The starting design is a 94-residue helical minibinder modelled against the chloroplast small ribosomal subunit protein uS7c. All structures and outcomes here are computed predictions about the interface, and none has been measured.

Target sequence: MSRRKLSKKRIFKKDPFYNNELIQIIINRIMKKGNKALARKIIYRSLKDIELVTKQDPIKIVEQAVSNVTPFVEIRSRRLGGSTTQIPVFINNERGVTLAIRWLFQASKNKAGNKYSIIKRLSSEIVNASNGMGEAIKKRDEMHRMAEANKTIVKYNVL

Starting design: MRPLTDEELQRVARVLRRALDDGWDALSPSDKAAVERFAEYFIEKRGPEMRGLFRWLVSKLRALKDPNIPEWEKEYTRRDLKYAILGLFIGVQE

This is the structural model for those sequences.
Amino acid sequence: MSRRKLSKKRIFKKDPFYNNELIQIIINRIMKKGNKALARKIIYRSLKDIELVTKQDPIKIVEQAVSNVTPFVEIRSRRLGGSTTQIPVFINNERGVTLAIRWLFQASKNKAGNKYSIIKRLSSEIVNASNGMGEAIKKRDEMHRMAEANKTIVKYNVL
Amino acid sequence: MRPLTDEELQRVARVLRRALDDGWDALSPSDKAAVERFAEYFIEKRGPEMRGLFRWLVSKLRALKDPNIPEWEKEYTRRDLKYAILGLFIGVQE
Repeated sequence: MSRRKLSKKRIFKKDPFYNNELIQIIINRIMKKGNKALARKIIYRSLKDIELVTKQDPIKIVEQAVSNVTPFVEIRSRRLGGSTTQIPVFINNERGVTLAIRWLFQASKNKAGNKYSIIKRLSSEIVNASNGMGEAIKKRDEMHRMAEANKTIVKYNVL
Repeated sequence: MRPLTDEELQRVARVLRRALDDGWDALSPSDKAAVERFAEYFIEKRGPEMRGLFRWLVSKLRALKDPNIPEWEKEYTRRDLKYAILGLFIGVQE
């Protein structure tokens, strides 16, 4: 495990090809309308492309990418005394991994370079994130900057 | 275990700021024990899966002083540590 361990609150089946819990979580998160076969195809083809481009174990690249994109804090809106206030909130592992996967896929769907397939855009985003770069990383950093900007609700002088 | 006092939490914040500069191994045994008490309180409050986060925290605080790690990588690690520490103090207040 890189930054933190994945949650064990649920027992997830491992994916049938790579025997990996994280890959199955990713497949489940991108699945639309029960079409797990399409989700598997997208992920497995992206993993193949990652292996070809990086010459490394694509599972480790995905693990590093998800770890790098997983935030430690997020901003949530709360109503306090009739007004809406942005409050920094600690993120548990399950939610953090969920956000990281979401941001990776949202970044892969961005319209820049519409001529590339979703498979190539996803693999490129994952490789970039594994190196600490890319649109998903920018989204995580934005969340962290917003949380830091609102840290005045934190009672203790941290940082 | 009983809740940590505000004074105890302020001490842990100062110790972790010092560890960002000097690394984990430069801390006194008393300061390390204060962080370990905070970790056990946090784990009791938030669940046993948080133990991995504290192992990660200590590992990365040590990495800041590892001569085999390039300085650019230490800069990214220091940034991640800062947000992790912020998150811990947000989480302890919830």

Binder helix 4 supplies most of the interface. Its Arg79 and Asp80 form salt bridges with target Asp141 and Arg140, respectively, its Tyr83 hydrogen-bonds to target Glu148, and its Ile90 rests on the target strand spanning Pro88 to Phe90. Helices 2 and 3 together cover target Phe72 and Phe90, while helix 1 lies against target Tyr156. Each mutant is compared with the parent sequence, the best design up to that point.

## Mutant 1: G52F

G52F, in binder helix 3, leaves predicted binding essentially unchanged. Neither glycine nor phenylalanine keeps a contact with the target, so the added ring appears to have nothing to engage. The parent sequence stays.

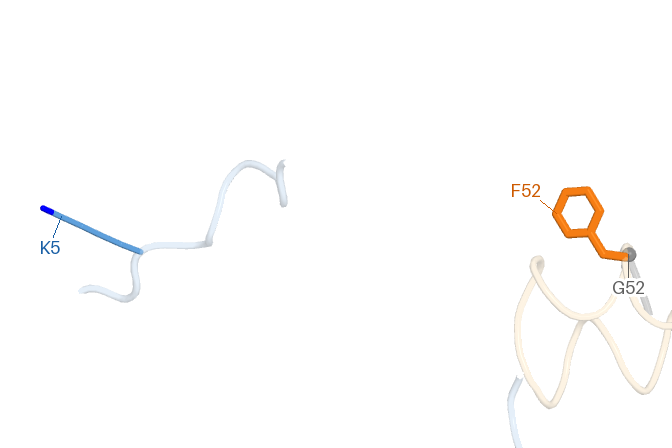
G52F with target Lys5, showing the old side chain in gray, the new one in orange and the target in blue. In every panel, a dashed line is a polar contact in that particular model; the description keeps to bonds found in a majority of the models.

## Mutant 2: R46Y and Y83I

Together, R46Y in helix 2 and Y83I in helix 4 are computed to be neutral. Binder Tyr46 leans on target Phe90 as arginine did. Binder Ile83 keeps target His144 and Glu148 and adds Phe72, but lacks tyrosine's hydrogen bond to Glu148. Elsewhere, binder Leu86 gains packing and binder Glu94 loses its hydrogen bond to the target Phe90 backbone. These changes may cancel, and neither substitution is kept.

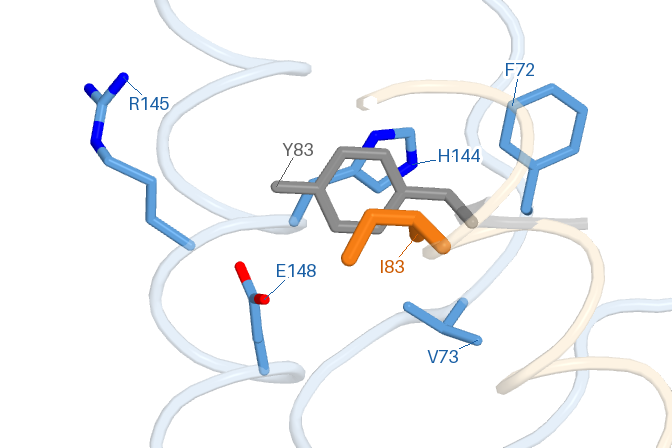
Y83I with target Phe72, Val73, His144, Arg145 and Glu148.

## Mutant 3: D80Y

D80Y in helix 4 is predicted to weaken binding and is dropped. The tyrosine touches target Phe72, Arg140 and His144 and hydrogen-bonds to the target backbone at Ser67 and Thr70, but the salt bridge to Arg140 is gone. The new contacts may not repay the cost of fitting a bulky ring here.

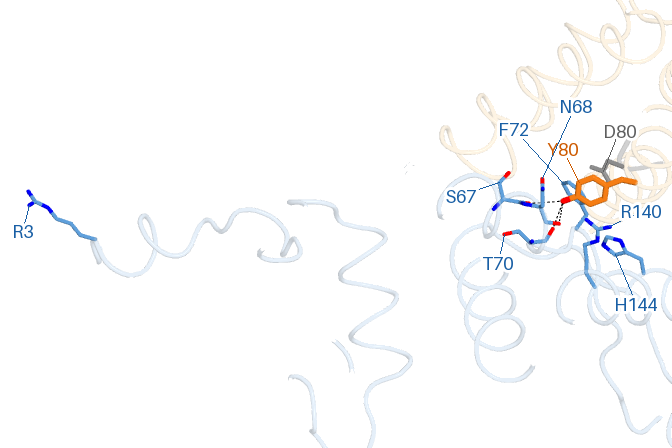
D80Y with target Ser67, Thr70, Phe72, Arg140 and His144.

## Mutant 4: Q10N

Q10N in helix 1 brings no predicted change. Glutamine lies against target Tyr156, whereas the shorter asparagine only grazes Tyr156 and Asn157, suggesting that this contact contributes little. The binder keeps Gln10.

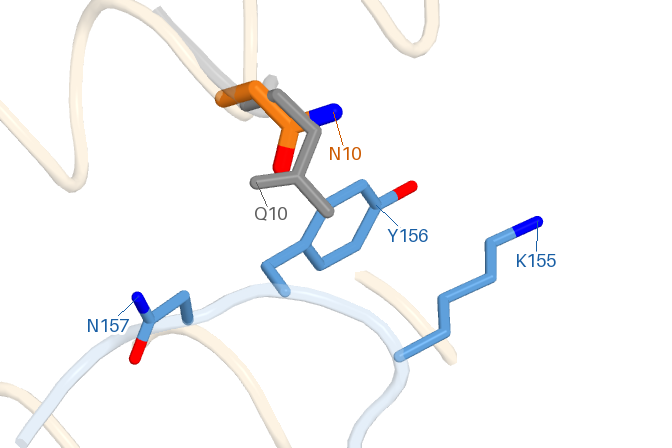
Q10N with target Lys155, Tyr156 and Asn157.

## Mutant 5: Y76F

Y76F in helix 4 gives a predicted gain. Tyrosine has no lasting contact here, while phenylalanine settles among target Asn68, Gly132, Ile137 and Arg140. A hydroxyl is costly to bury without a hydrogen-bond partner, so removing it plausibly lets the ring enter this site. The mutant becomes the parent sequence.

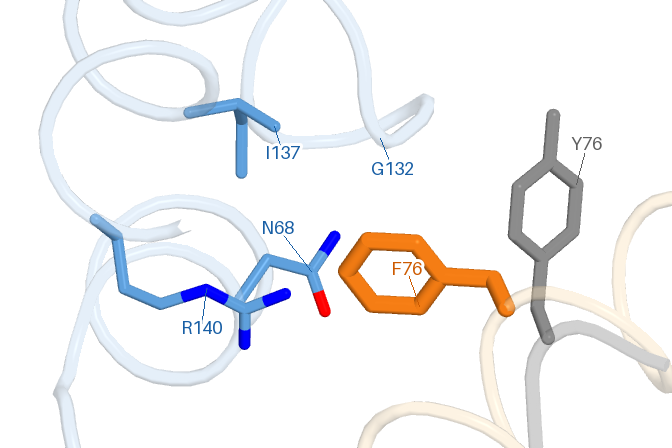
Y76F with target Asn68, Gly132, Ile137 and Arg140.

## Mutant 6: L86D and I90M

Combining L86D and I90M in helix 4 produces a large predicted loss. In the parent sequence, binder Leu86 meets target Leu159, and binder Ile90 meets target Pro88, Val89, Phe90 and Val154. The mutant cannot be placed reliably, so its contacts are unknown. A carboxylate in hydrophobic surroundings is a likely cost, but the pair does not separate the substitutions. Both are discarded.

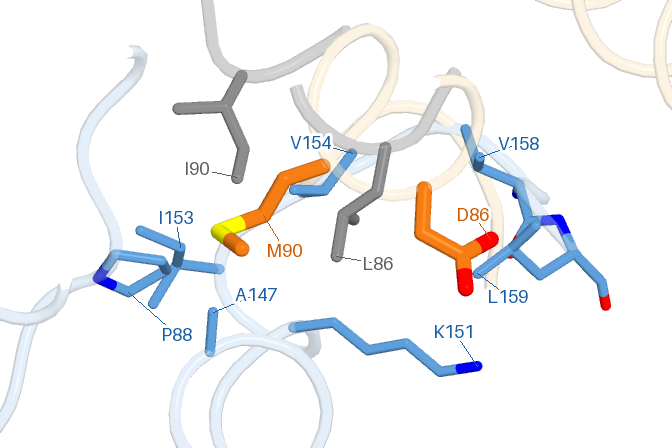
L86D and I90M overlaid on the parent's pose, with target Pro88, Ala147, Lys151, Val154 and Leu159.

## Mutant 7: L9M and L53M

With L9M in helix 1 and L53M in helix 3, predicted binding holds level. Binder Met9 keeps leucine's contact with target Tyr156, binder position 53 shifts from target Phe90 to Phe72, and binder Gln93 loses its contacts with target Val154 and Lys155. Flexible, nonpolar methionine seems an adequate stand-in for leucine, but neither substitution is carried forward.

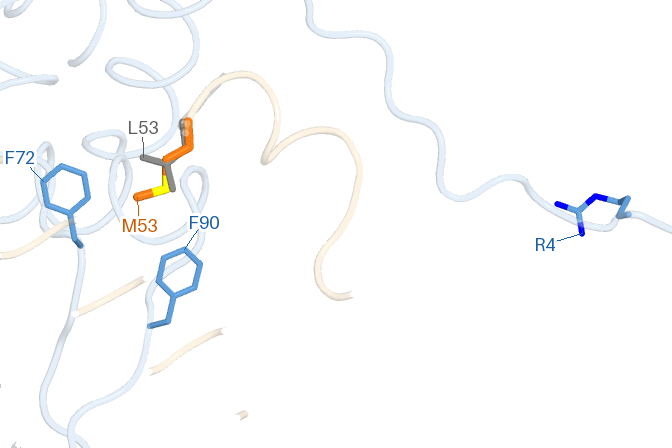
L53M with target Arg4, Phe72 and Phe90.

## Mutant 8: D80S and Q93M

D80S and Q93M, both in helix 4, are together predicted to strengthen binding. Binder Ser80 replaces the salt bridge to target Arg140 with a hydrogen bond. Binder Met93 stays against target Tyr156, giving up glutamine's contact with Val154 and its hydrogen bond to the Lys155 backbone. Binder Leu86 reaches target Ala147, while binder Tyr83 releases target Glu148. The contacts do not readily explain the gain, and this pair cannot assign credit. Both substitutions join the parent sequence.

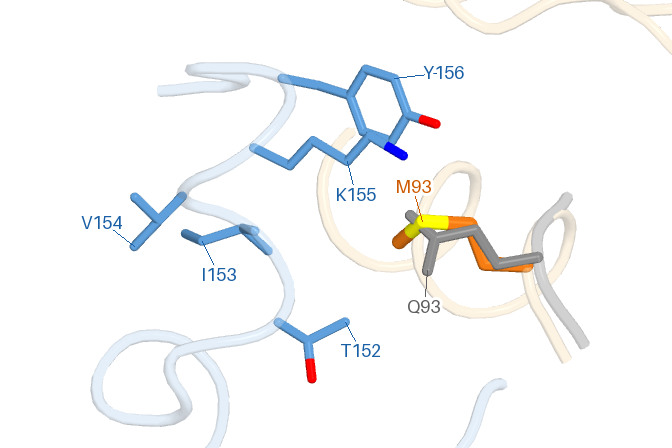
Q93M with target Val154, Lys155 and Tyr156.

## Mutant 9: I90M

On its own, I90M is computed to be unfavorable. Isoleucine contacts target Val73, Pro88 and Val89, whereas methionine keeps only Pro88 of these and reaches Ile153. Binder Glu94 also loses its hydrogen bond to the target Phe90 backbone. A compact, branched side chain probably fits these strands better, and the binder retains Ile90.

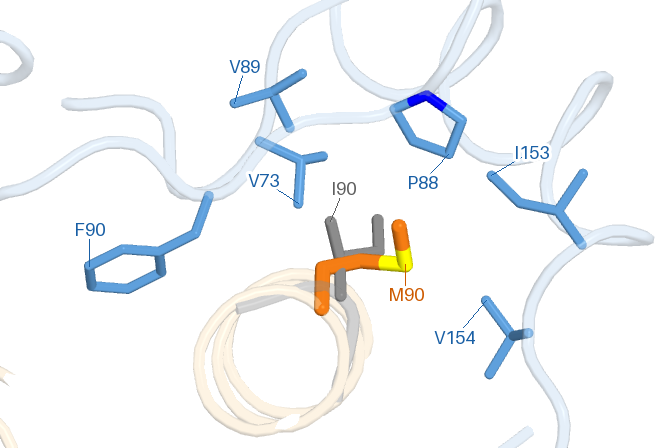
I90M with target Val73, Pro88, Val89 and Ile153.

## Mutant 10: L53W

L53W is predicted to impair binding severely. Leucine sits among target Phe17, Phe72 and Phe90, but tryptophan holds no consistent contact and the binder docks differently. The indole may be too large for the space between these rings. The parent sequence is unchanged.

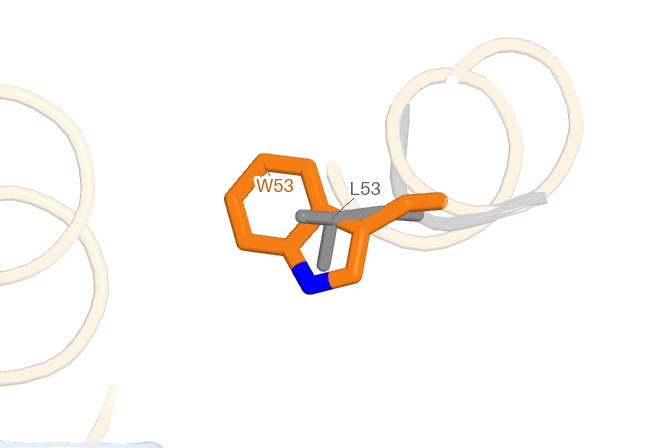
L53W with the parent binder overlaid on the new pose and no target residue near enough to draw.

## Mutant 11: L86F

L86F is computed to be favorable. Leucine in the current parent sequence touches target Ala147 and Glu148. Phenylalanine keeps these and extends to target Val73, Pro88, Lys151, Val154, Val158 and Leu159, apparently filling a largely hydrophobic hollow between the target's helix, strands and tail. Binder Tyr83 regains its hydrogen bond to target Glu148, and binder Ile90 picks up target Phe90. The substitution is adopted.

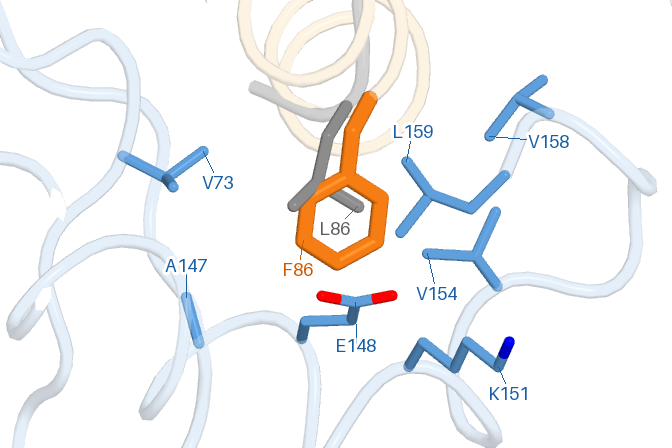
L86F with target Val73, Ala147, Glu148, Lys151, Val154, Val158 and Leu159.

## Mutant 12: Q10Y and L53I

Q10Y paired with L53I is predicted to weaken binding sharply. Binder Gln10 contacts target Tyr156 in the parent sequence, and binder Leu53 contacts target Phe72 and Phe90, but the mutant has no dependable placement to compare. Tyrosine's bulk or isoleucine's branching near the backbone could be responsible. Neither is kept.

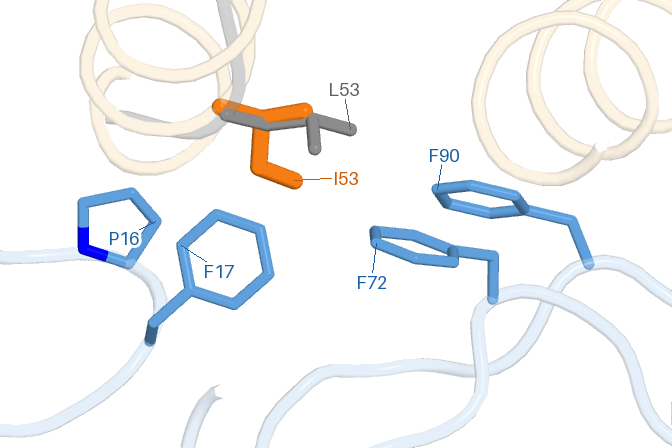
L53I overlaid on the parent's pose, with target Pro16, Phe17, Phe72 and Phe90.

## Mutant 13: F76M

F76M brings a large predicted loss. Of the ring's target partners, Asn68, Gly132, Ile137 and Arg140, methionine retains only Gly132, and binder Phe86 slips off target Glu148. Hydrophobicity alone seems insufficient where a flat, rigid ring fits. The binder keeps Phe76.

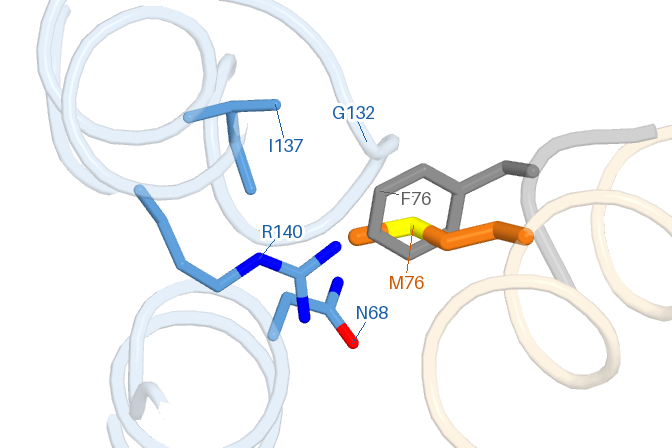
F76M with target Asn68, Gly132, Ile137 and Arg140.

## Mutant 14: F76S

F76S is computed to be strongly unfavorable and is set aside. Serine maintains none of the ring's contacts, and the salt bridge from binder Arg79 to target Asp141 disappears too. This suggests that the ring also steadies the neighboring turn of helix 4 against the target.

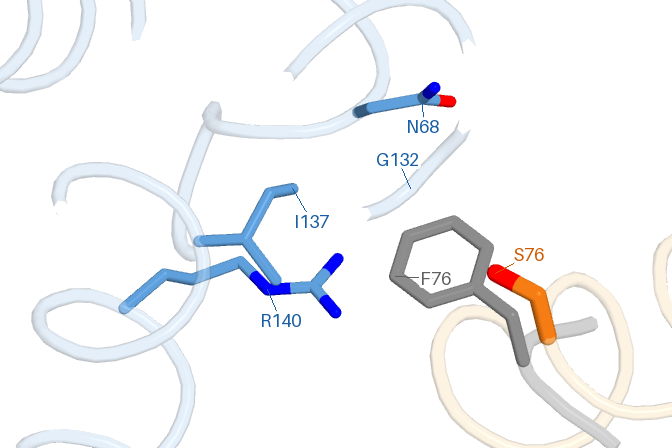
F76S with target Asn68, Gly132, Ile137 and Arg140.

## Mutant 15: S80D

The reversion S80D is predicted to impair binding. Aspartate restores the salt bridge to target Arg140 in place of serine's hydrogen bond and touches target Phe72, while binder Leu53 loses its contact with that ring. Serine is thus favored in its own right in this background, perhaps because it engages Arg140 without disturbing nearby packing. The binder retains Ser80.

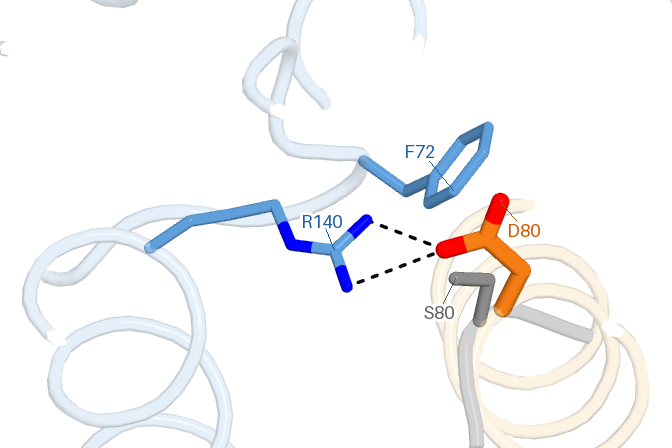
S80D with target Phe72 and Arg140.

## The resulting design

The best design is mutant 11, carrying Y76F, D80S, L86F and Q93M, all in helix 4. Its predicted binding is far better than that of the starting design, and its interface is modelled with confidence.

Final sequence: MRPLTDEELQRVARVLRRALDDGWDALSPSDKAAVERFAEYFIEKRGPEMRGLFRWLVSKLRALKDPNIPEWEKEFTRRSLKYAIFGLFIGVME

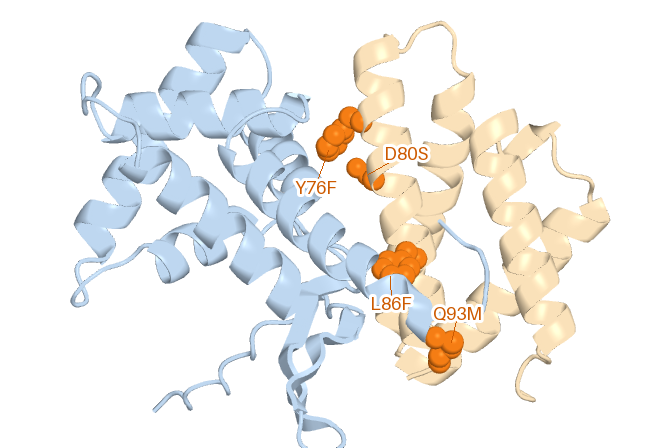
The whole final complex, with the target in pale blue, the binder in pale orange and the side chains that differ from the start as orange spheres.

## What this target wants from a binder

The predictions favor a helix anchored by well-fitted hydrophobic side chains. Binder position 76 does best with phenylalanine beside target Ile137 and Arg140, ahead of tyrosine and far ahead of methionine or serine. Position 86 favors phenylalanine in the hollow around target Ala147 and Val154, and position 90 favors isoleucine over methionine on the target strands. At position 80, a small, neutral serine that hydrogen-bonds to target Arg140 is preferred to aspartate, and tyrosine fares poorly despite touching more of the target.

Binder position 53 suits a medium-sized nonpolar residue such as leucine against target Phe72 and Phe90. Helix 1 and binder Phe89 and Met93 surround target Tyr156, though the separate contribution of Met93 is untested. The predictions argue against tryptophan at 53, and suggest caution with aspartate at 86, isoleucine at 53 and tyrosine at 10, each seen only in a double mutant.